# Shaping a nanobody against a BrnT family toxin

The target, a BrnT family toxin from Jiella: MTFDWDEGKRRWLIDDRKIDFEDMKALFDGRPRLSYSYPRDGEDRTVSLGEINGRLFAVVWMWRGTTLWMITARRAWKREERHYLDMVERH

The starting nanobody (VHH): DVQLVESGGGLVQAGGSLRVSCAASGRTFNILTMGWFRQAPGKEREFVAAILVRGGSTYYADSVKGRFTISRDSAKNTVYLQMNSLKPEDTAVYYCAASSDVPLNPRPFDRLYDYWGQGTQVTVSS

Residues are numbered sequentially along each chain, not by an antibody scheme. The site centers on the target strand running from Arg33 to Ser37, which pairs with the binder's CDR3 backbone. On one side lie the target's Trp61 and Trp63, and on the other its C-terminal helix and tail, including Met87 and His91. All structures and binding effects here are computed, and would need confirming by experiment.

## The strand pairing and nearby loops

Round 1 makes the binder edits Ser100→Asn and Val102→Tyr. Ser100 hydrogen-bonds to target Gly30, Arg31 and Arg33, while Val102 pairs with the strand and rests on target Leu34, Met87 and Val88. The variant is predicted to bind better and becomes the current lead. Both new residues preserve the backbone pairing, with Asn100 against Gly30 and Tyr102 against Leu34 and Met87. Binder Leu32 now also reaches Met87, so the gain may reflect better seating against the helix.

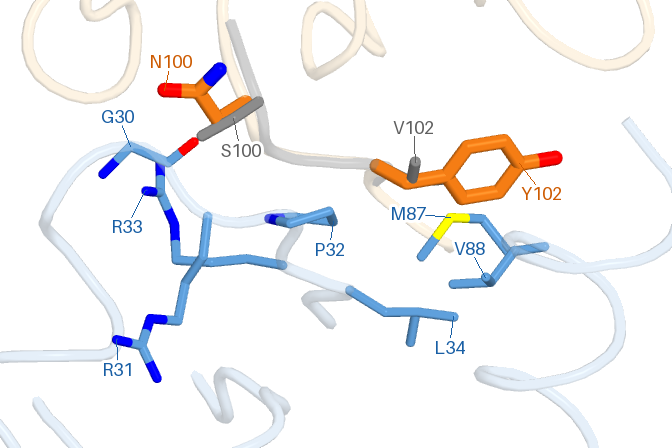
Ser100→Asn and Val102→Tyr beside target Gly30 to Leu34, Met87 and Val88, with old side chains gray, new ones orange and target residues blue. Each close-up shows one of several predicted models, with close polar atoms joined by dashes; the text goes by what most predictions agree on, which may be fewer bonds.

Round 2 tries Phe29→Ser in CDR1 and Val53→Leu in CDR2, where neither original residue holds a steady target contact. The calculation favors the pair, and both edits are carried forward. The replacements make no steady contact either, but binder Arg54 gains a hydrogen bond to the backbone of target Arg90. An indirect adjustment of the loops is plausible.

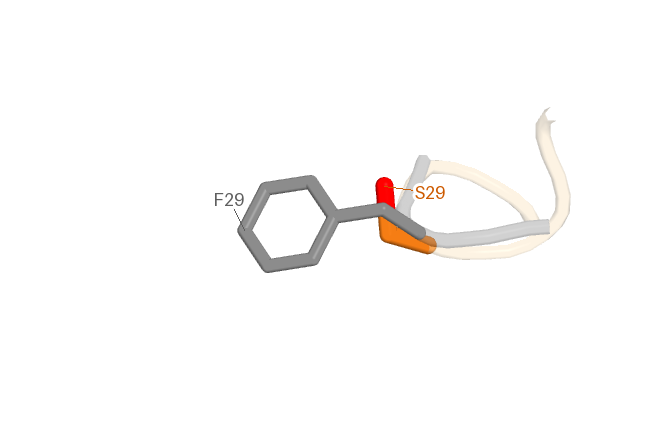
Phe29→Ser, with no target residue close enough to be drawn.

Round 3 combines Tyr102→Val with Asp114→Ser. Tyr102 pairs with the strand and touches target Met87, and Asp114 forms a salt bridge with target Arg33. This is predicted to impair binding greatly, so the current lead stands. Val102 keeps the pairing and touches Leu34 and Met87, but Ser114 loses touch with the target. The missing charge pair is a likely cost, though the smaller side chain at 102 may contribute.

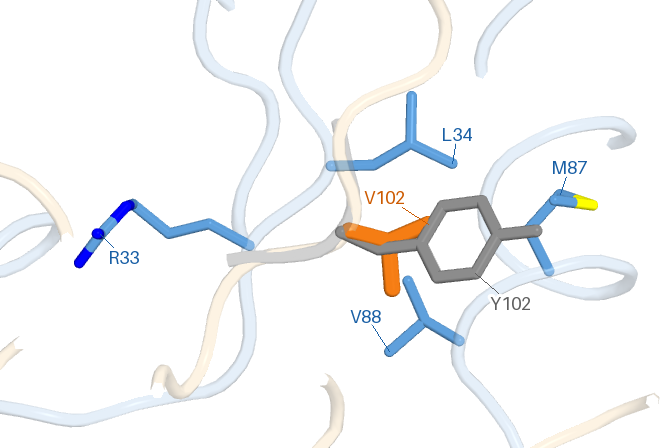
Tyr102→Val near target Arg33, Leu34, Met87 and Val88.

## The target's tail and tryptophan face

In round 4 the edits are Arg54→Trp and Arg107→Lys. Arg54 hydrogen-bonds to the backbone of target Met87, Val88 and Arg90, and Arg107 forms a salt bridge with target Asp44. The variant is expected to reduce affinity sharply and is dropped. Trp54 lies against Met87 and His91 and hydrogen-bonds to the latter, while Lys107 finds no steady partner. Arginine's branched, donor-rich tip probably suits both the exposed carbonyls at the helix end and the acidic Asp44.

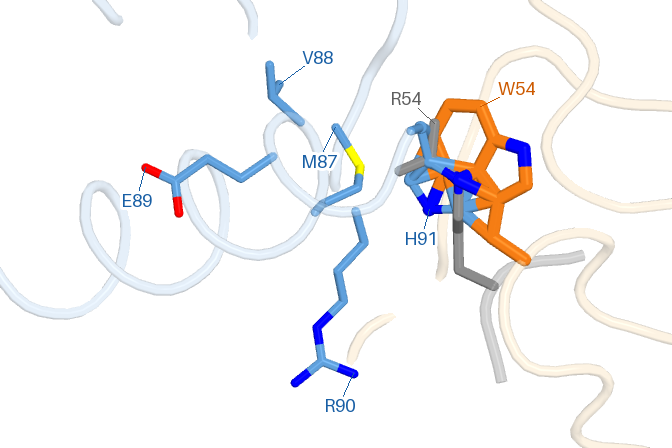
Arg54→Trp beside target Met87 to His91.

Round 5 introduces Phe109→His and Arg111→Ser. Phe109 only grazes target Asp44, and Arg111 lies on target Trp63. The calculation disfavors the pair, and neither is kept. His109 has no steady contact, whereas Ser111 still touches Trp63 and hydrogen-bonds to it. A short serine may cover the indole ring less well than arginine does.

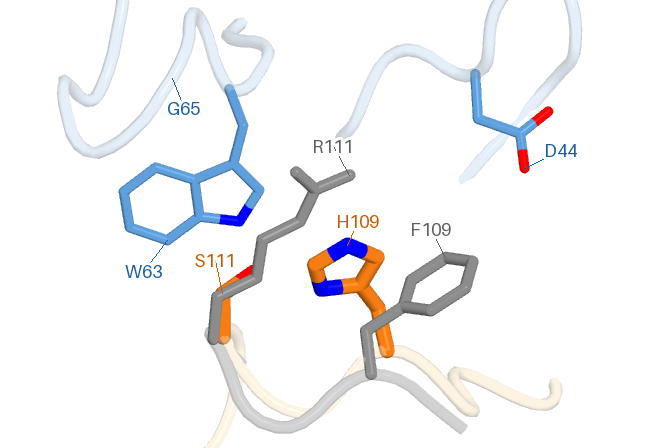
Phe109→His and Arg111→Ser near target Asp44, Trp63 and Gly65.

Round 6 pairs Asp101→Asn with Leu112→Tyr. Asp101 rests on target Arg33 and hydrogen-bonds to Ser35, while Leu112 touches target Trp61. The edits are predicted to improve binding, and this design becomes the current lead. Asn101 adds a hydrogen bond to the Ser35 backbone. Tyr112 spans Trp61 and Trp63, and hydrogen-bonds to target Asp44 and Thr46. A hydroxyl-tipped ring seems well matched to this mixed aromatic and polar patch, although the credit cannot be divided between the edits.

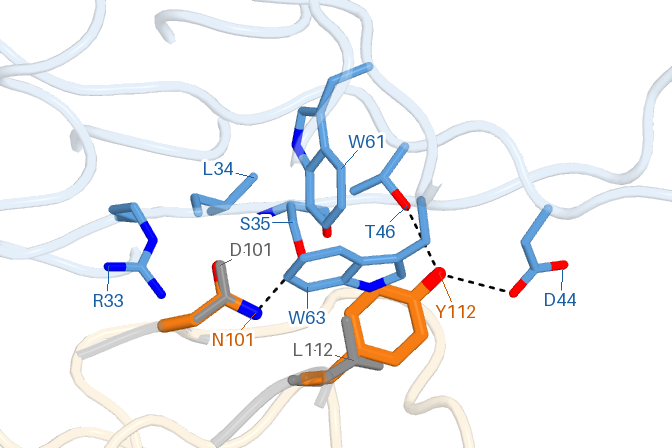
Asp101→Asn and Leu112→Tyr among target Arg33, Ser35, Asp44, Thr46, Trp61 and Trp63.

## Along the strand and its flanks

Round 7 tests Leu32→Ile and Asn105→Tyr. Binder Leu32 sits against target Pro32 and Met87, and Asn105 hydrogen-bonds to the backbone of target Ser37. The variant is strongly disfavored by the calculation and is set aside. It yields no reliable bound arrangement, so its contacts cannot be read. A bulky ring at 105 or altered branching at 32 could each disturb the fit.

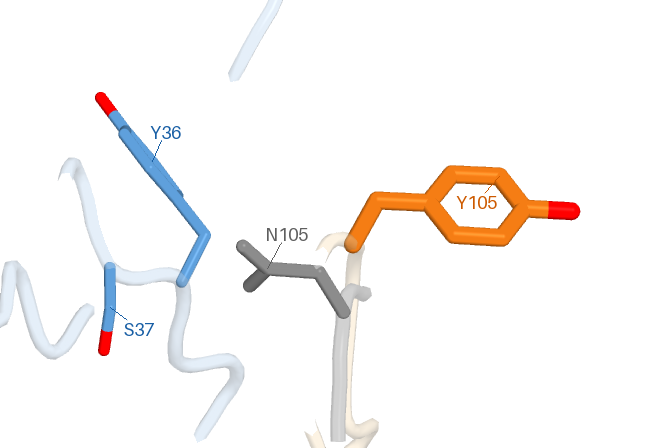
Asn105→Tyr beside target Tyr36 and Ser37.

Round 8 makes Asn100→Ser and Arg111→His. Asn100 engages target Gly30 and Arg33, while Arg111 lies on target Trp63 and bonds to the Gly65 backbone. Predicted binding is much worse, and the current lead is retained. Ser100 adds hydrogen bonds to Arg31 and Arg33, and His111 bonds to Trp63 but misses Gly65. Binder Tyr112 also loses its bond to target Asp44. Extra bonds at one end of CDR3 apparently cannot offset a looser fit at the other.

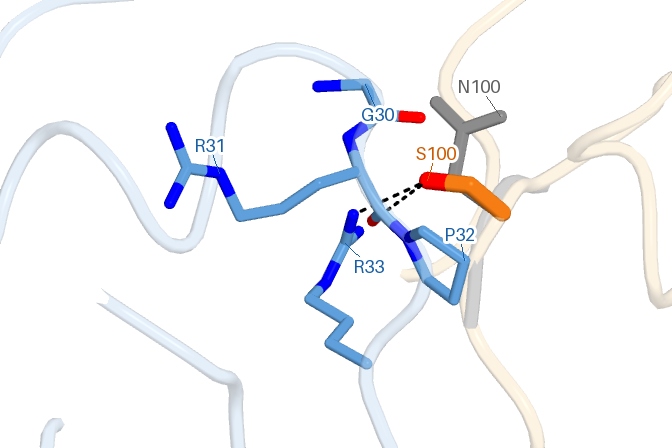
Asn100→Ser beside target Gly30, Arg31, Pro32 and Arg33.

Round 9 brings Leu104→Ile and Arg111→Tyr. Leu104 pairs with target Ser35 and nestles among Leu34, Tyr36 and His83, while Arg111 holds target Trp63 and Gly65. The pair is predicted to impair binding severely and is discarded. Ile104 keeps the same partners, but Tyr111 lacks the Gly65 bond, and neighboring Tyr112 loses Asp44 and Trp63 while gaining a bond to target Ser37. The contacts point toward a disturbed tryptophan face, without clearing isoleucine.

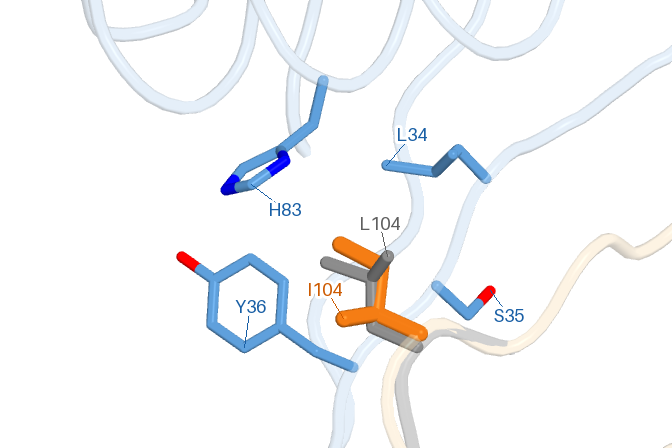
Leu104→Ile among target Leu34, Ser35, Tyr36 and His83.

In round 10, Arg54→Lys accompanies Asn101→Ser. Arg54 bonds to the backbone of target Met87, Val88 and Arg90, and Asn101 to both the backbone and side chain of target Ser35. Affinity is expected to fall steeply, leaving the current lead in place. Lys54 keeps only Arg90 as a hydrogen-bond partner, and Ser101 loses the backbone bond. Positive charge alone seems insufficient at 54, though the shorter residue at 101 may share the blame.

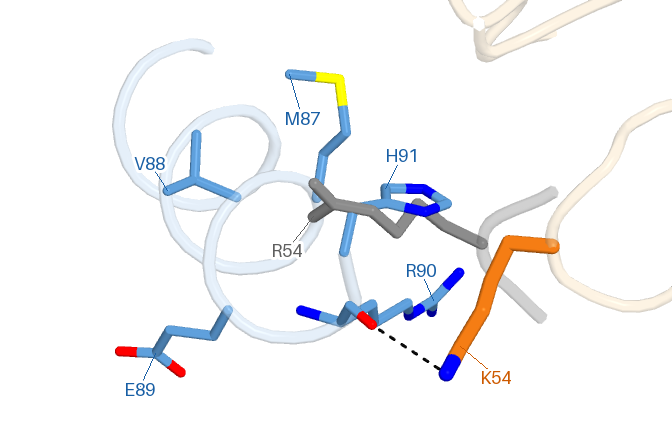
Arg54→Lys beside target Met87 to His91.

## Around Asp44 and Gly30

Round 11 applies Asn30→Ser and Arg107→His. Binder Asn30 bonds to the backbone of target Gly30 and touches Pro32, while Arg107 rests on target Ser37 and pairs with Asp44. The calculation strongly disfavors this variant, which goes no further. Ser30 retains only Pro32. His107 hydrogen-bonds to Ser37, but the salt bridge disappears, as does the bond from binder Tyr112 to Asp44. Histidine, shorter and mostly neutral, is probably a poor partner for that carboxylate.

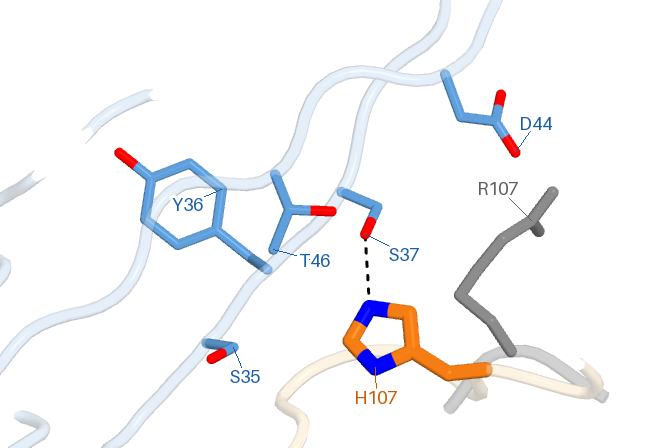
Arg107→His near target Ser35, Tyr36, Ser37, Asp44 and Thr46.

Round 12 combines Arg107→His with Tyr112→Leu. Both original residues engage target Asp44, and Tyr112 also reaches Thr46, Trp61 and Trp63. The design is predicted to bind far worse and is not adopted. His107 has no steady contact here, and Leu112 touches only Trp61. Leaving Asp44 without either partner, and covering less of the tryptophan face, plausibly explains the loss.

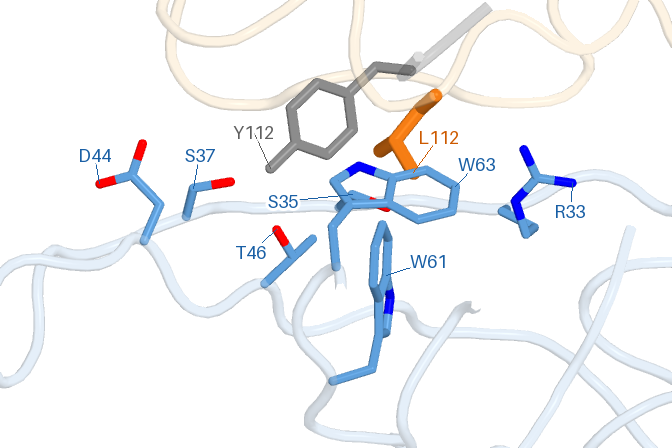
Tyr112→Leu near target Asp44, Thr46, Trp61 and Trp63.

Round 13 tries Asn100→Glu and Phe109→Leu. Asn100 fits against target Gly30 and pairs with Arg33, while Phe109 merely brushes target Asp44. A large drop in affinity is predicted, so the current lead stays. No dependable binding position emerges, leaving the cause uncertain. Glutamate may sit badly beside the target's backbone carbonyls, or Phe109 may help support CDR3 itself.

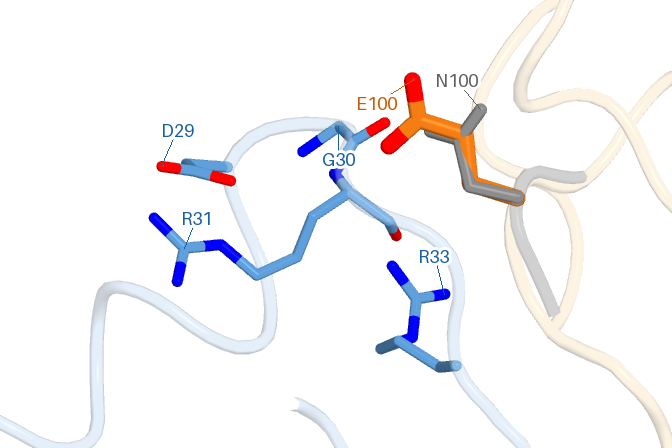
Asn100→Glu, laid onto the earlier design's pose, near target Asp29, Gly30, Arg31 and Arg33.

## The helix end and strand edge

Round 14 makes Arg54→Met and Asn101→Asp. Arg54 bonds to the backbone at the end of the target helix, and Asn101 touches target Arg33 and bonds to Ser35. The edits are expected to reduce affinity greatly and are dropped. Met54 lies against target Met87, Arg90 and His91 without hydrogen bonds. Asp101 gains a salt bridge to Arg33 but loses the Ser35 backbone bond. As with tryptophan and lysine at 54, backbone carbonyls are left without arginine's donors, a likely penalty.

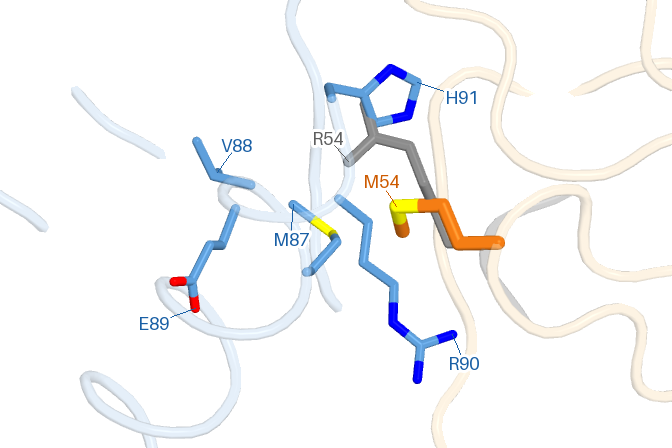
Arg54→Met beside target Met87 to His91.

Round 15 introduces Asn105→Leu and Asp114→Glu. Asn105 bonds to the backbone of target Ser37, and Asp114 pairs with target Arg33. The variant is predicted to bind much worse and is not kept. Glu114 preserves the salt bridge, but Leu105 makes no steady contact, and binder residues 104, 111 and 112 each lose a partner. This suggests that the amide at 105 helps anchor the loop, though its edit is not tested alone.

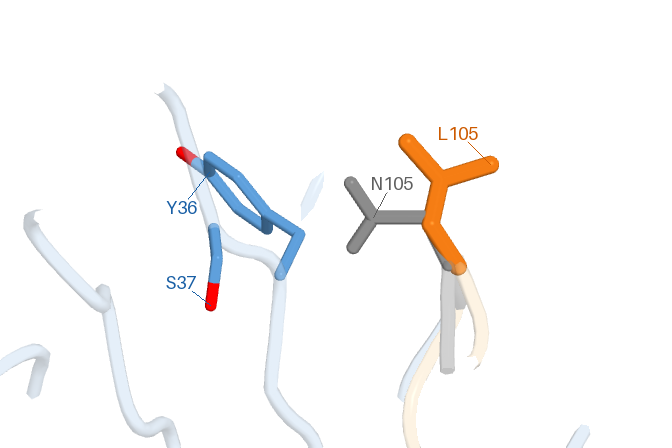
Asn105→Leu beside target Tyr36 and Ser37.

Round 16 joins Asn101→Asp with Tyr102→Val. Asn101 bonds to target Ser35, while Tyr102 pairs with the strand and rests on target Leu34 and Met87. The calculation heavily disfavors the combination, and the current lead holds. Asp101 keeps the same contacts, but Val102 loses Leu34, and binder Leu32 and Arg54 both let go of Met87. The larger tyrosine may help organize this corner, although neither variant that reverts it does so in isolation.

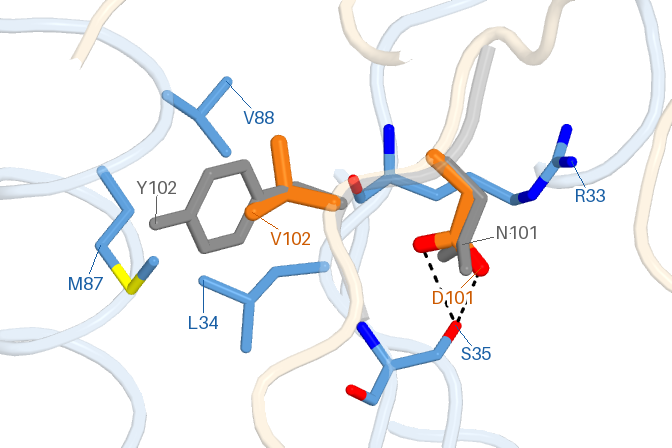
Asn101→Asp and Tyr102→Val near target Arg33, Leu34, Ser35, Met87 and Val88.

## What the target asks of a binder

The best design overall comes from round 6 and carries Phe29→Ser, Val53→Leu, Ser100→Asn, Asp101→Asn, Val102→Tyr and Leu112→Tyr. It is predicted to bind far better than the start, with a confidently modelled interface.

Its sequence: DVQLVESGGGLVQAGGSLRVSCAASGRTSNILTMGWFRQAPGKEREFVAAILLRGGSTYYADSVKGRFTISRDSAKNTVYLQMNSLKPEDTAVYYCAASNNYPLNPRPFDRYYDYWGQGTQVTVSS

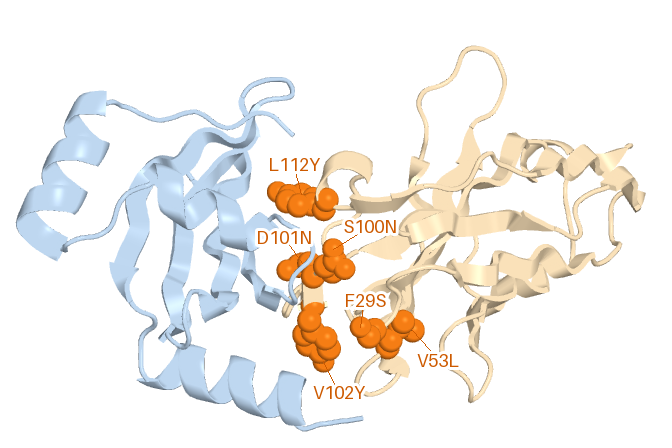
The whole final complex, with the target pale blue, the binder pale orange and side chains that differ from the start as orange spheres.

The predictions favor a CDR3 whose backbone pairs with target Arg33 and Ser35. Along that strand they favor neutral amides at binder positions 100, 101 and 105. Binder Leu32, Tyr102 and Leu104 supply nonpolar surface against the target's Pro32, Leu34, Tyr36 and helix, while binder Asn30 bonds to target Gly30.

Around this core, they favor arginine at 54 for the helix-end carbonyls, at 107 for target Asp44, and at 111 for target Trp63 and Gly65. Tyrosine at 112 links the tryptophans to Asp44 and Thr46, and an acidic residue at 114 meets Arg33.

The changes to avoid are replacing those arginines, even with lysine or histidine, putting a hydrophobic residue at 105, and shrinking either tyrosine. Because every edit is tested with a partner, these preferences remain inferences, best supported where several variants at one position agree.